# Substitutions in a minibinder against a CHK kinase-like protein

The target is the CHK kinase-like domain-containing protein from Sphingobium sp. ba1.

Target sequence: MELHKFKRELLERLGTTERELFAGMVANKKHQATLPQTLLHGDLHIGNTYRMPDFSVGLHDWQLCVKGFALHDVTYIINTALSIAERRRHERELLDYYRDQLIELGVRSPPTLEMLWTEHRRAALWTLYIGWLTCPPESYGWETMAVALLRVSTAVEDHGTLALVRETL

Starting binder sequence: RRRRRRLRRLLEEILDEFDDDDDDDDDIFFALAKILIRELIKSTKDGNPEDYMFILDLAIFFSFFSPKEIKKALEEMLEILDEED

Modelled complex:
Amino acid sequence: MELHKFKRELLERLGTTERELFAGMVANKKHQATLPQTLLHGDLHIGNTYRMPDFSVGLHDWQLCVKGFALHDVTYIINTALSIAERRRHERELLDYYRDQLIELGVRSPPTLEMLWTEHRRAALWTLYIGWLTCPPESYGWETMAVALLRVSTAVEDHGTLALVRETL
Amino acid sequence: RRRRRRLRRLLEEILDEFDDDDDDDDDIFFALAKILIRELIKSTKDGNPEDYMFILDLAIFFSFFSPKEIKKALEEMLEILDEED
């Protein structure tokens, strides 16, 4: 099966379109402007030099242009580095670990675990759209792309990511 | 440089997760996820975007290769670091 046919079937399974996902990315950016600075990068000094990728330029620019919003990238790690079963088993614990690391680095008012959970669920949209749907087929090969897309799509389903994002469209 | 020594220590720490007699792949990847999260936040604090992006590249790499393939690649990376001295 060709890779972009697989991507289309995943969008049908999720009940969404590329157009809706792009609108969701814009809405998530607006939502993030309302969040406490400690959730973004307020007490951490990097990130000002790397921003949300320009959606017109592709995956490798996403990897280089991370806005200092580490939770997106923590969510990226959780949704792609673990099998689906391992993610389901440990993802709350990994968010707790992330919160512990913020405290160790001197963040005084870290986000609550409930805020982190909600924003982790929302952030799966970045992982899906920026991380893998727009990735050229030749970047990682067929098996790698298919596994990543399946892992992230399942995370989007598990977390009700589209329902959260649709509330802010 | 100091960045090379930091990278070497990171790769050695990651490789230590593969030397345990426990062959449960899920335990290995859970431990790796913790290491990556810690280093991602540390790179944010240290103001080093190249290290930050490298951590993300490792997360992608770990997502799609077996523990055996990852171990071999990390050993090759360490050899390259030694040759660049």

All structures and binding effects described here are computer predictions, not laboratory measurements.

## Along binder helix 2

Problem: Does glutamine in place of Thr44 improve the binder's recognition of the target?

Solution: Yes, predicted recognition improves. Threonine rests against target Leu44 and Ile46. The longer glutamine only grazes these, along with target Tyr50, Gly68, Phe69 and Ala70, while binder Lys45 settles against target Leu44. The wider reach may explain the gain. This variant becomes the reference, the best design so far, on which new variants are built and against which they are judged.

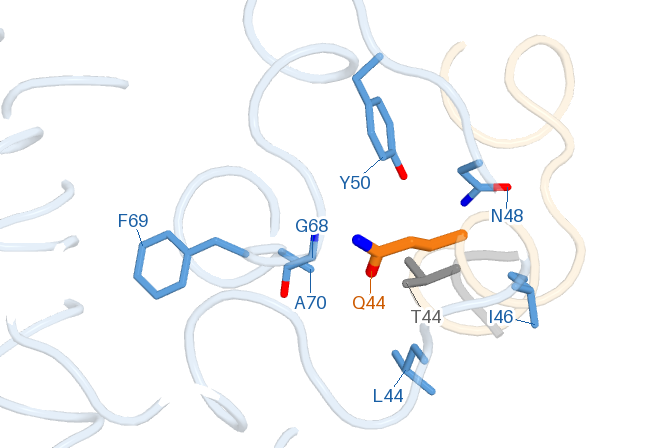
Glutamine (orange) in place of Thr44 (gray), with target residues in blue, including Leu44, Ile46 and Tyr50. Dashes in these pictures mark polar contacts in a single prediction; some don't hold up in repeat predictions, and the text doesn't count them.

Problem: Evaluate the effect on affinity of isoleucine in place of Phe30.

Solution: There is no discernible effect on predicted affinity, so the reference stands. The ring lies against target His90, Glu93 and Leu94, whereas isoleucine meets Leu82 and His90. Binder Lys34 gains a salt bridge to target Glu93, perhaps offsetting the hydrogen bonds that binder Ser63 loses to target Thr80 and Arg151.

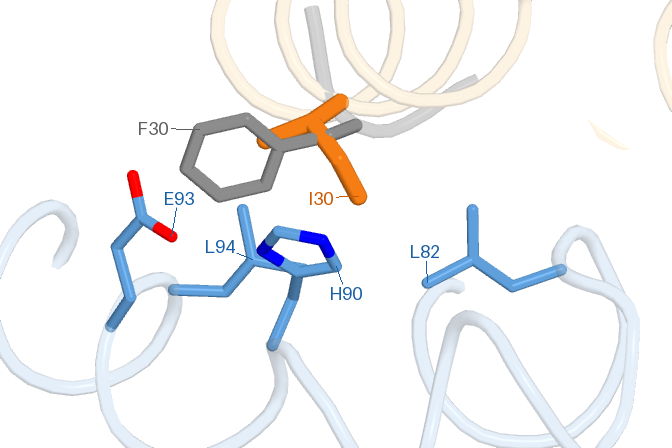
Isoleucine in place of Phe30, with target Leu82, His90, Glu93 and Leu94.

Problem: Is the effect of serine in place of Asp26 positive, negative, or null?

Solution: Null, by prediction, and Asp26 stays. Aspartate forms a salt bridge with target Arg89 but also sits near the negative Glu86. Neutral serine simply rests against that glutamate, so losing an attraction and a repulsion together may cancel out.

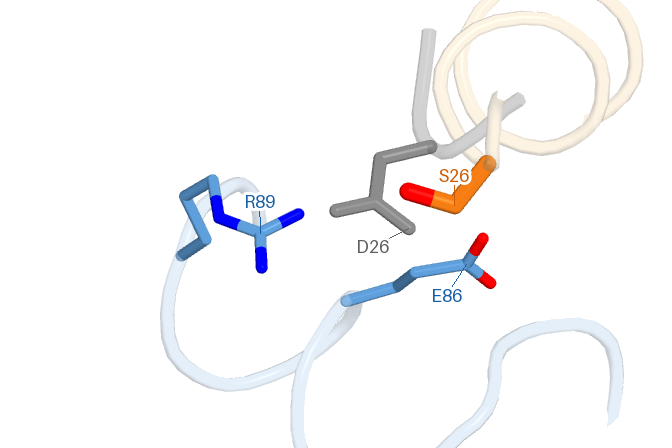
Serine in place of Asp26, with target Glu86 and Arg89.

Problem: Is the variant with threonine in place of Asp46 worth synthesizing for tighter binding?

Solution: No, it is predicted to bind worse. Aspartate only brushes target Ile46, and threonine makes no lasting contact. Binder Leu40 gains target Val74, but binder Lys45 leaves target Leu44, so the cost may be indirect.

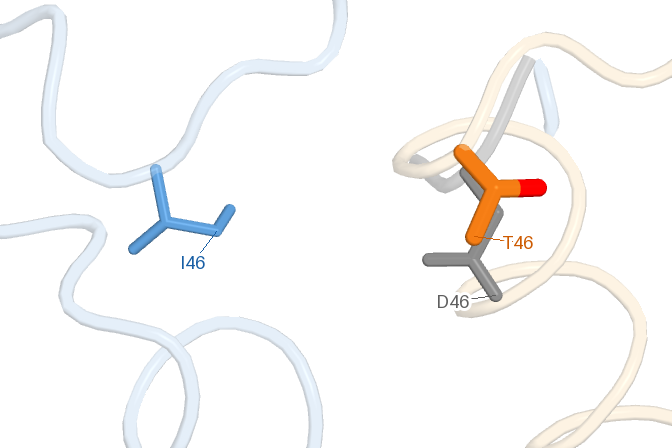
Threonine in place of Asp46, with target Ile46.

Problem: Does methionine in place of Phe30 improve recognition?

Solution: No, modelled recognition worsens. Methionine touches the same target residues, His90, Glu93 and Leu94, so local contacts do not explain the drop. Despite new polar contacts elsewhere, binder Leu56, Ile60 and Ser63 lose links to target Asp73, Tyr76 and Thr80 respectively, suggesting that helix 3 sits less well.

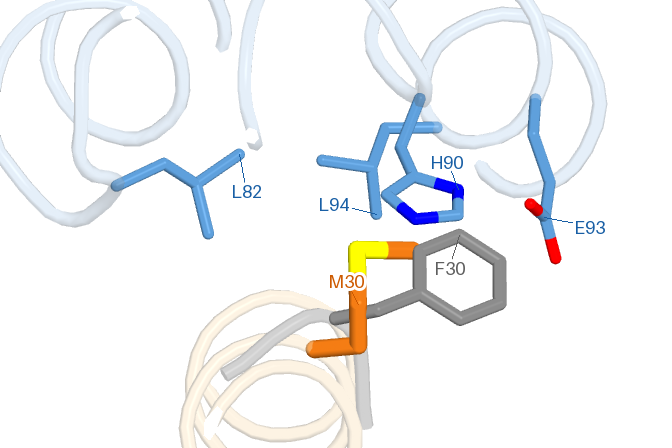
Methionine in place of Phe30, with target Leu82, His90, Glu93 and Leu94.

Problem: Evaluate how leucine in place of Lys34 affects affinity.

Solution: Predicted affinity decreases. Lysine leans on target Tyr97, and leucine keeps that contact and adds Leu94, so packing does not account for the loss. A positive charge may be useful this close to target Glu93.

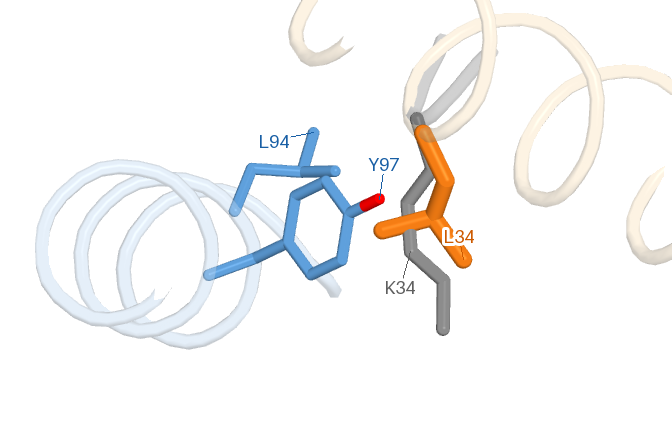
Leucine in place of Lys34, with target Leu94 and Tyr97.

Problem: Is the effect of tyrosine in place of Ala33 positive, negative, or null?

Solution: The computed effect is negative. Alanine tucks against target Leu94, while the much larger tyrosine lies on Ile77, Ala81 and Leu82. Binder Leu36 loses target Ile77, binder Lys45 loses target Leu44, and binder Ser63 loses its hydrogen bond to target Thr80. The ring plausibly crowds a closely fitted spot.

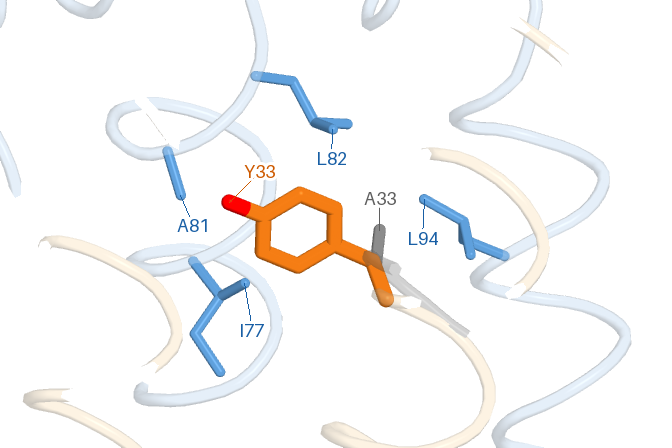
Tyrosine in place of Ala33, with target Ile77, Ala81, Leu82 and Leu94.

Problem: Is tyrosine in place of Arg38 worth making for tighter binding?

Solution: No, weaker binding is expected. Arginine spans target Tyr97 and Gln101, whereas tyrosine retains only Gln101, and binder Ser63 again loses its bond to target Thr80. A long, flexible side chain may follow this surface better than a rigid ring.

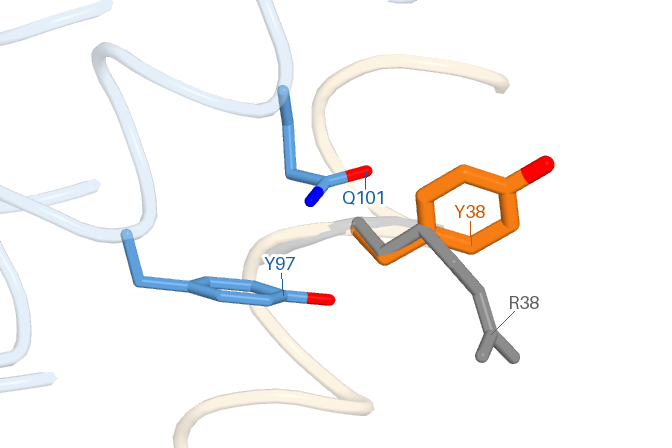
Tyrosine in place of Arg38, with target Tyr97 and Gln101.

Problem: Does leucine in place of Phe30 improve recognition?

Solution: No; predicted recognition is essentially unaffected, and Phe30 stays. Leucine preserves the contacts with target His90, Glu93 and Leu94. Binder Lys34 gains a salt bridge to target Glu93, while binder Leu56 leaves target Asp73. An aromatic ring seems unnecessary here, though methionine shows that not every hydrophobic residue serves.

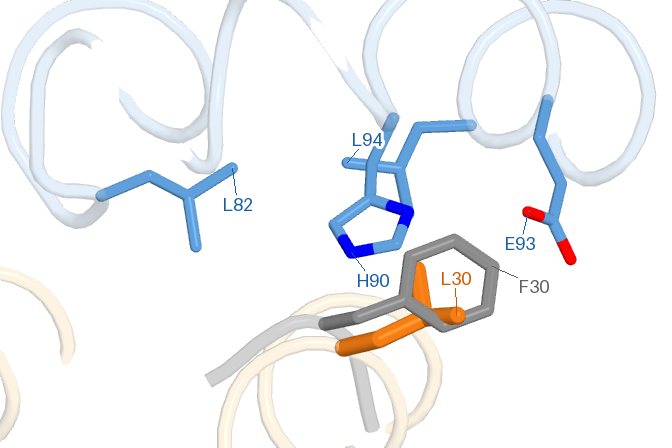
Leucine in place of Phe30, with target Leu82, His90, Glu93 and Leu94.

## Around the turn between helices 2 and 3

Problem: Evaluate the effect on affinity of glutamate in place of Pro49.

Solution: Predicted affinity increases, and this variant becomes the reference. Proline has no stable target contact, and glutamate only skims target Asn48. Farther off, binder Asp26 parts from both Glu86 and Arg89 of the target. These contacts offer no clear reason for the gain.

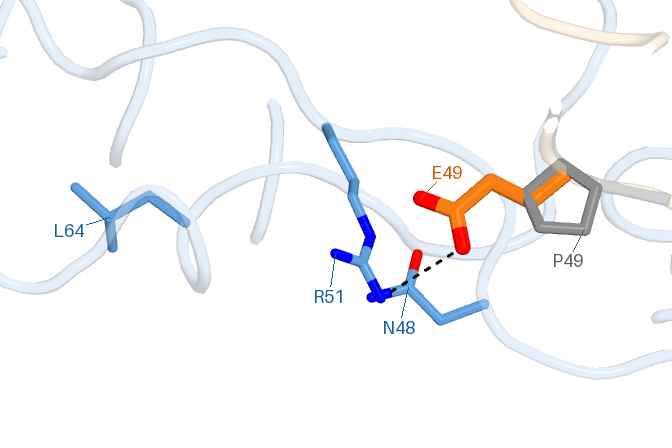
Glutamate in place of Pro49, with target Asn48, Arg51 and Leu64.

Problem: Is the effect of methionine in place of Lys45 positive, negative, or null?

Solution: Null in the model, so Lys45 stays. Methionine keeps lysine's contact with target Leu44 and adds Leu105, both suitable hydrophobic partners. Nearby binder residues also gain contacts, but binder Leu36 loses target Ile77. Touching more of the target need not help.

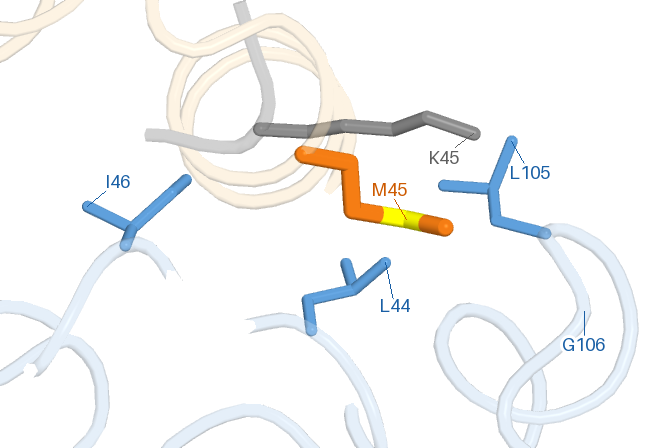
Methionine in place of Lys45, with target Leu44, Ile46, Leu105 and Gly106.

Problem: Is a variant with leucine in place of Lys45 and phenylalanine in place of Tyr52 worth synthesizing?

Solution: No, it is predicted to bind worse. Position 45 trades target Leu44 for Leu105. Phenylalanine still lies against target Asp73 but lacks the hydroxyl that hydrogen-bonds to it. Depriving that carboxylate of a partner is a plausible cost, though neither substitution is tested alone.

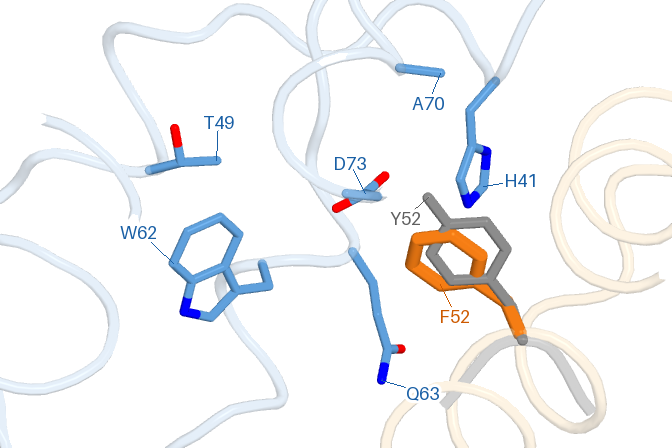
Phenylalanine in place of Tyr52, with target residues including Thr49, Ala70 and Asp73.

## Helix 3 and the neighboring start of helix 2

Problem: Does valine in place of Ile60 improve recognition?

Solution: No; computed recognition is about the same, and Ile60 stays. Although one carbon smaller, valine still meets target Tyr76, Trp132 and Tyr140. This aromatic patch appears to accept either branched side chain.

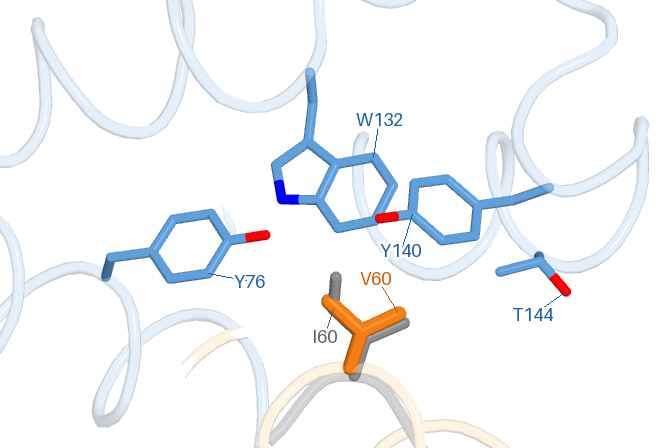
Valine in place of Ile60, with target Tyr76, Trp132, Tyr140 and Thr144.

Problem: Evaluate the joint effect of alanine in place of Phe29 and alanine in place of Phe64.

Solution: Predicted affinity increases, and both substitutions enter the reference. Position 29 still touches target Glu86, while position 64 keeps target Thr144 and loses Val147. Binder Asp26 gains a salt bridge to target Arg89 and a hydrogen bond to target His90, although binder Ser63 loses its bonds to target Thr80 and Arg151. Less bulk may let the helices settle differently, but neither alanine can be credited separately.

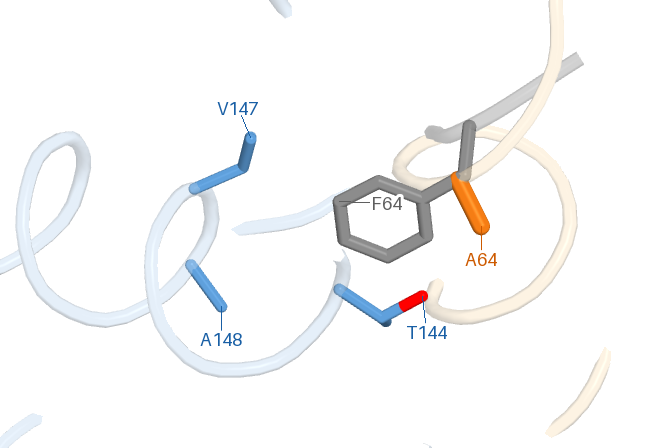
Alanine in place of Phe64, with target Thr144, Val147 and Ala148.

Problem: Is the effect of arginine in place of Tyr52 positive, negative, or null?

Solution: The predicted effect is null, so Tyr52 stays. A salt bridge replaces the hydrogen bond to target Asp73, and packing moves from target Ile46 to Val66. Either polar partner seems to satisfy the aspartate.

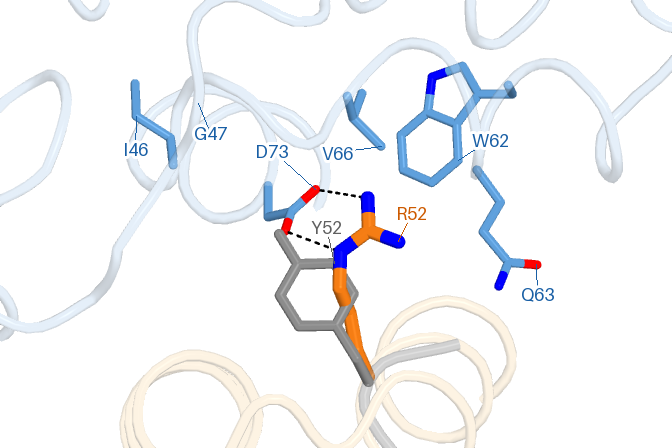
Arginine in place of Tyr52, with target residues including Ile46, Val66 and Asp73.

Problem: Is phenylalanine in place of Leu56 worth making for tighter binding?

Solution: Probably not; modelled binding looks unchanged, and Leu56 stays. Both side chains lie against target Asp73 and Tyr76, so the ring finds no new partner. Meanwhile, binder Lys45 and Ala64 lose touch with target Leu105 and Thr144 respectively.

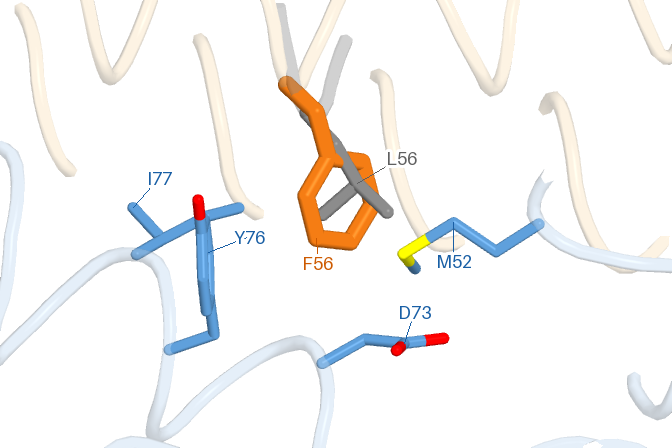
Phenylalanine in place of Leu56, with target Met52, Asp73, Tyr76 and Ile77.

Problem: Does methionine in place of Phe62 improve recognition?

Solution: Yes, predicted recognition improves, making this variant the reference. Phenylalanine hardly reaches target Ala81, whereas methionine nestles against it and hydrogen-bonds through its own backbone to target Arg151. Binder Ser63 exchanges packing against target Thr80 for a hydrogen bond to that residue's backbone. The flexible side chain may help this end of the helix align.

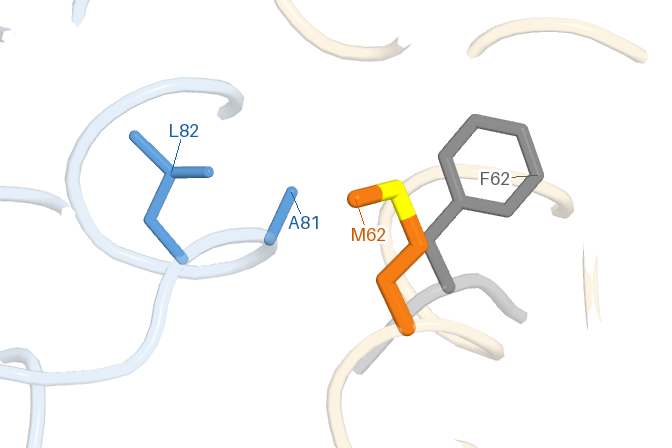
Methionine in place of Phe62, with target Ala81 and Leu82.

Problem: Evaluate the effect on affinity of threonine in place of Asp26.

Solution: Predicted affinity decreases, so Asp26 stays. Threonine gives up the salt bridge to target Arg89 and the hydrogen bond to target His90, leaving only glancing contacts. The binder shifts, and its Ala29, Ala33 and Ile37 lose target Glu86, Leu82 and Tyr97 respectively. Serine is tolerated in an earlier reference that lacks the His90 bond, so aspartate may matter more now, or branched threonine may fit less well.

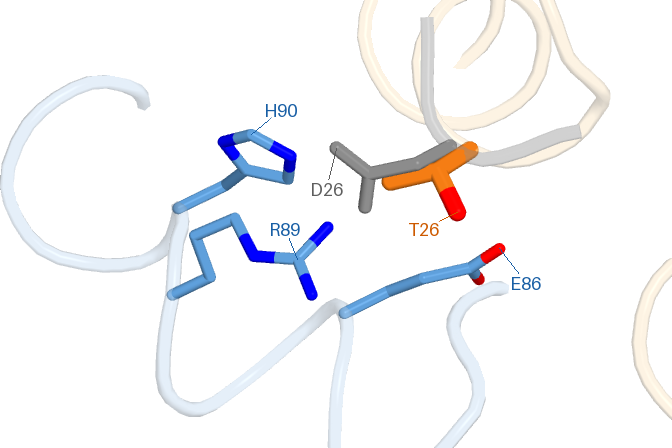
Threonine in place of Asp26, with target Glu86, Arg89 and His90.

## The whole interface

The best design has glutamine in place of Thr44, glutamate in place of Pro49, alanines in place of Phe29 and Phe64, and methionine in place of Phe62. It is predicted to be far better than the start, and its interface is modelled with confidence.

Final binder sequence: RRRRRRLRRLLEEILDEFDDDDDDDDDIAFALAKILIRELIKSQKDGNEEDYMFILDLAIFMSAFSPKEIKKALEEMLEILDEED

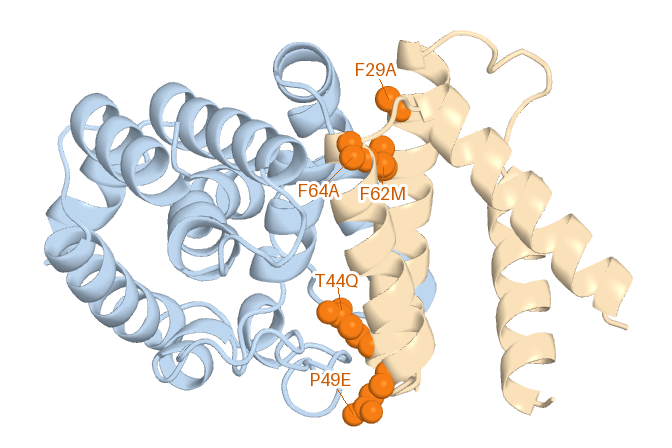
The final complex, with the target pale blue, the binder pale orange and side chains that differ from the start as orange spheres.

The predictions favor a hydrophobic face on binder helix 2, where Leu36, Ile37, Leu40 and Ile41, none varied here, cover target Val74, Ile77, Leu94, Tyr97, Tyr98 and Leu105. Around that core, they favor phenylalanine, leucine or isoleucine at binder position 30, a small alanine at 33, and the long, charged Lys34 and Arg38. On helix 3, leucine or phenylalanine at 56 and isoleucine or valine at 60 suit the aromatic patch around target Tyr76.

Among polar contacts, the favored design hydrogen-bonds to target Asp73 through binder Gln44 and Tyr52, with arginine an alternative at 52. Binder Asp26 engages target Arg89 and His90, while binder Met62 and Ser63 bond to target Arg151 and Thr80. The predictions also prefer glutamate at binder position 49, for unclear reasons, and alanines at 29 and 64 as a pair.

They argue against tyrosine at binder positions 33 or 38, methionine at 30, leucine at 34, threonine at 26 or 46, and leucine at 45 combined with phenylalanine at 52.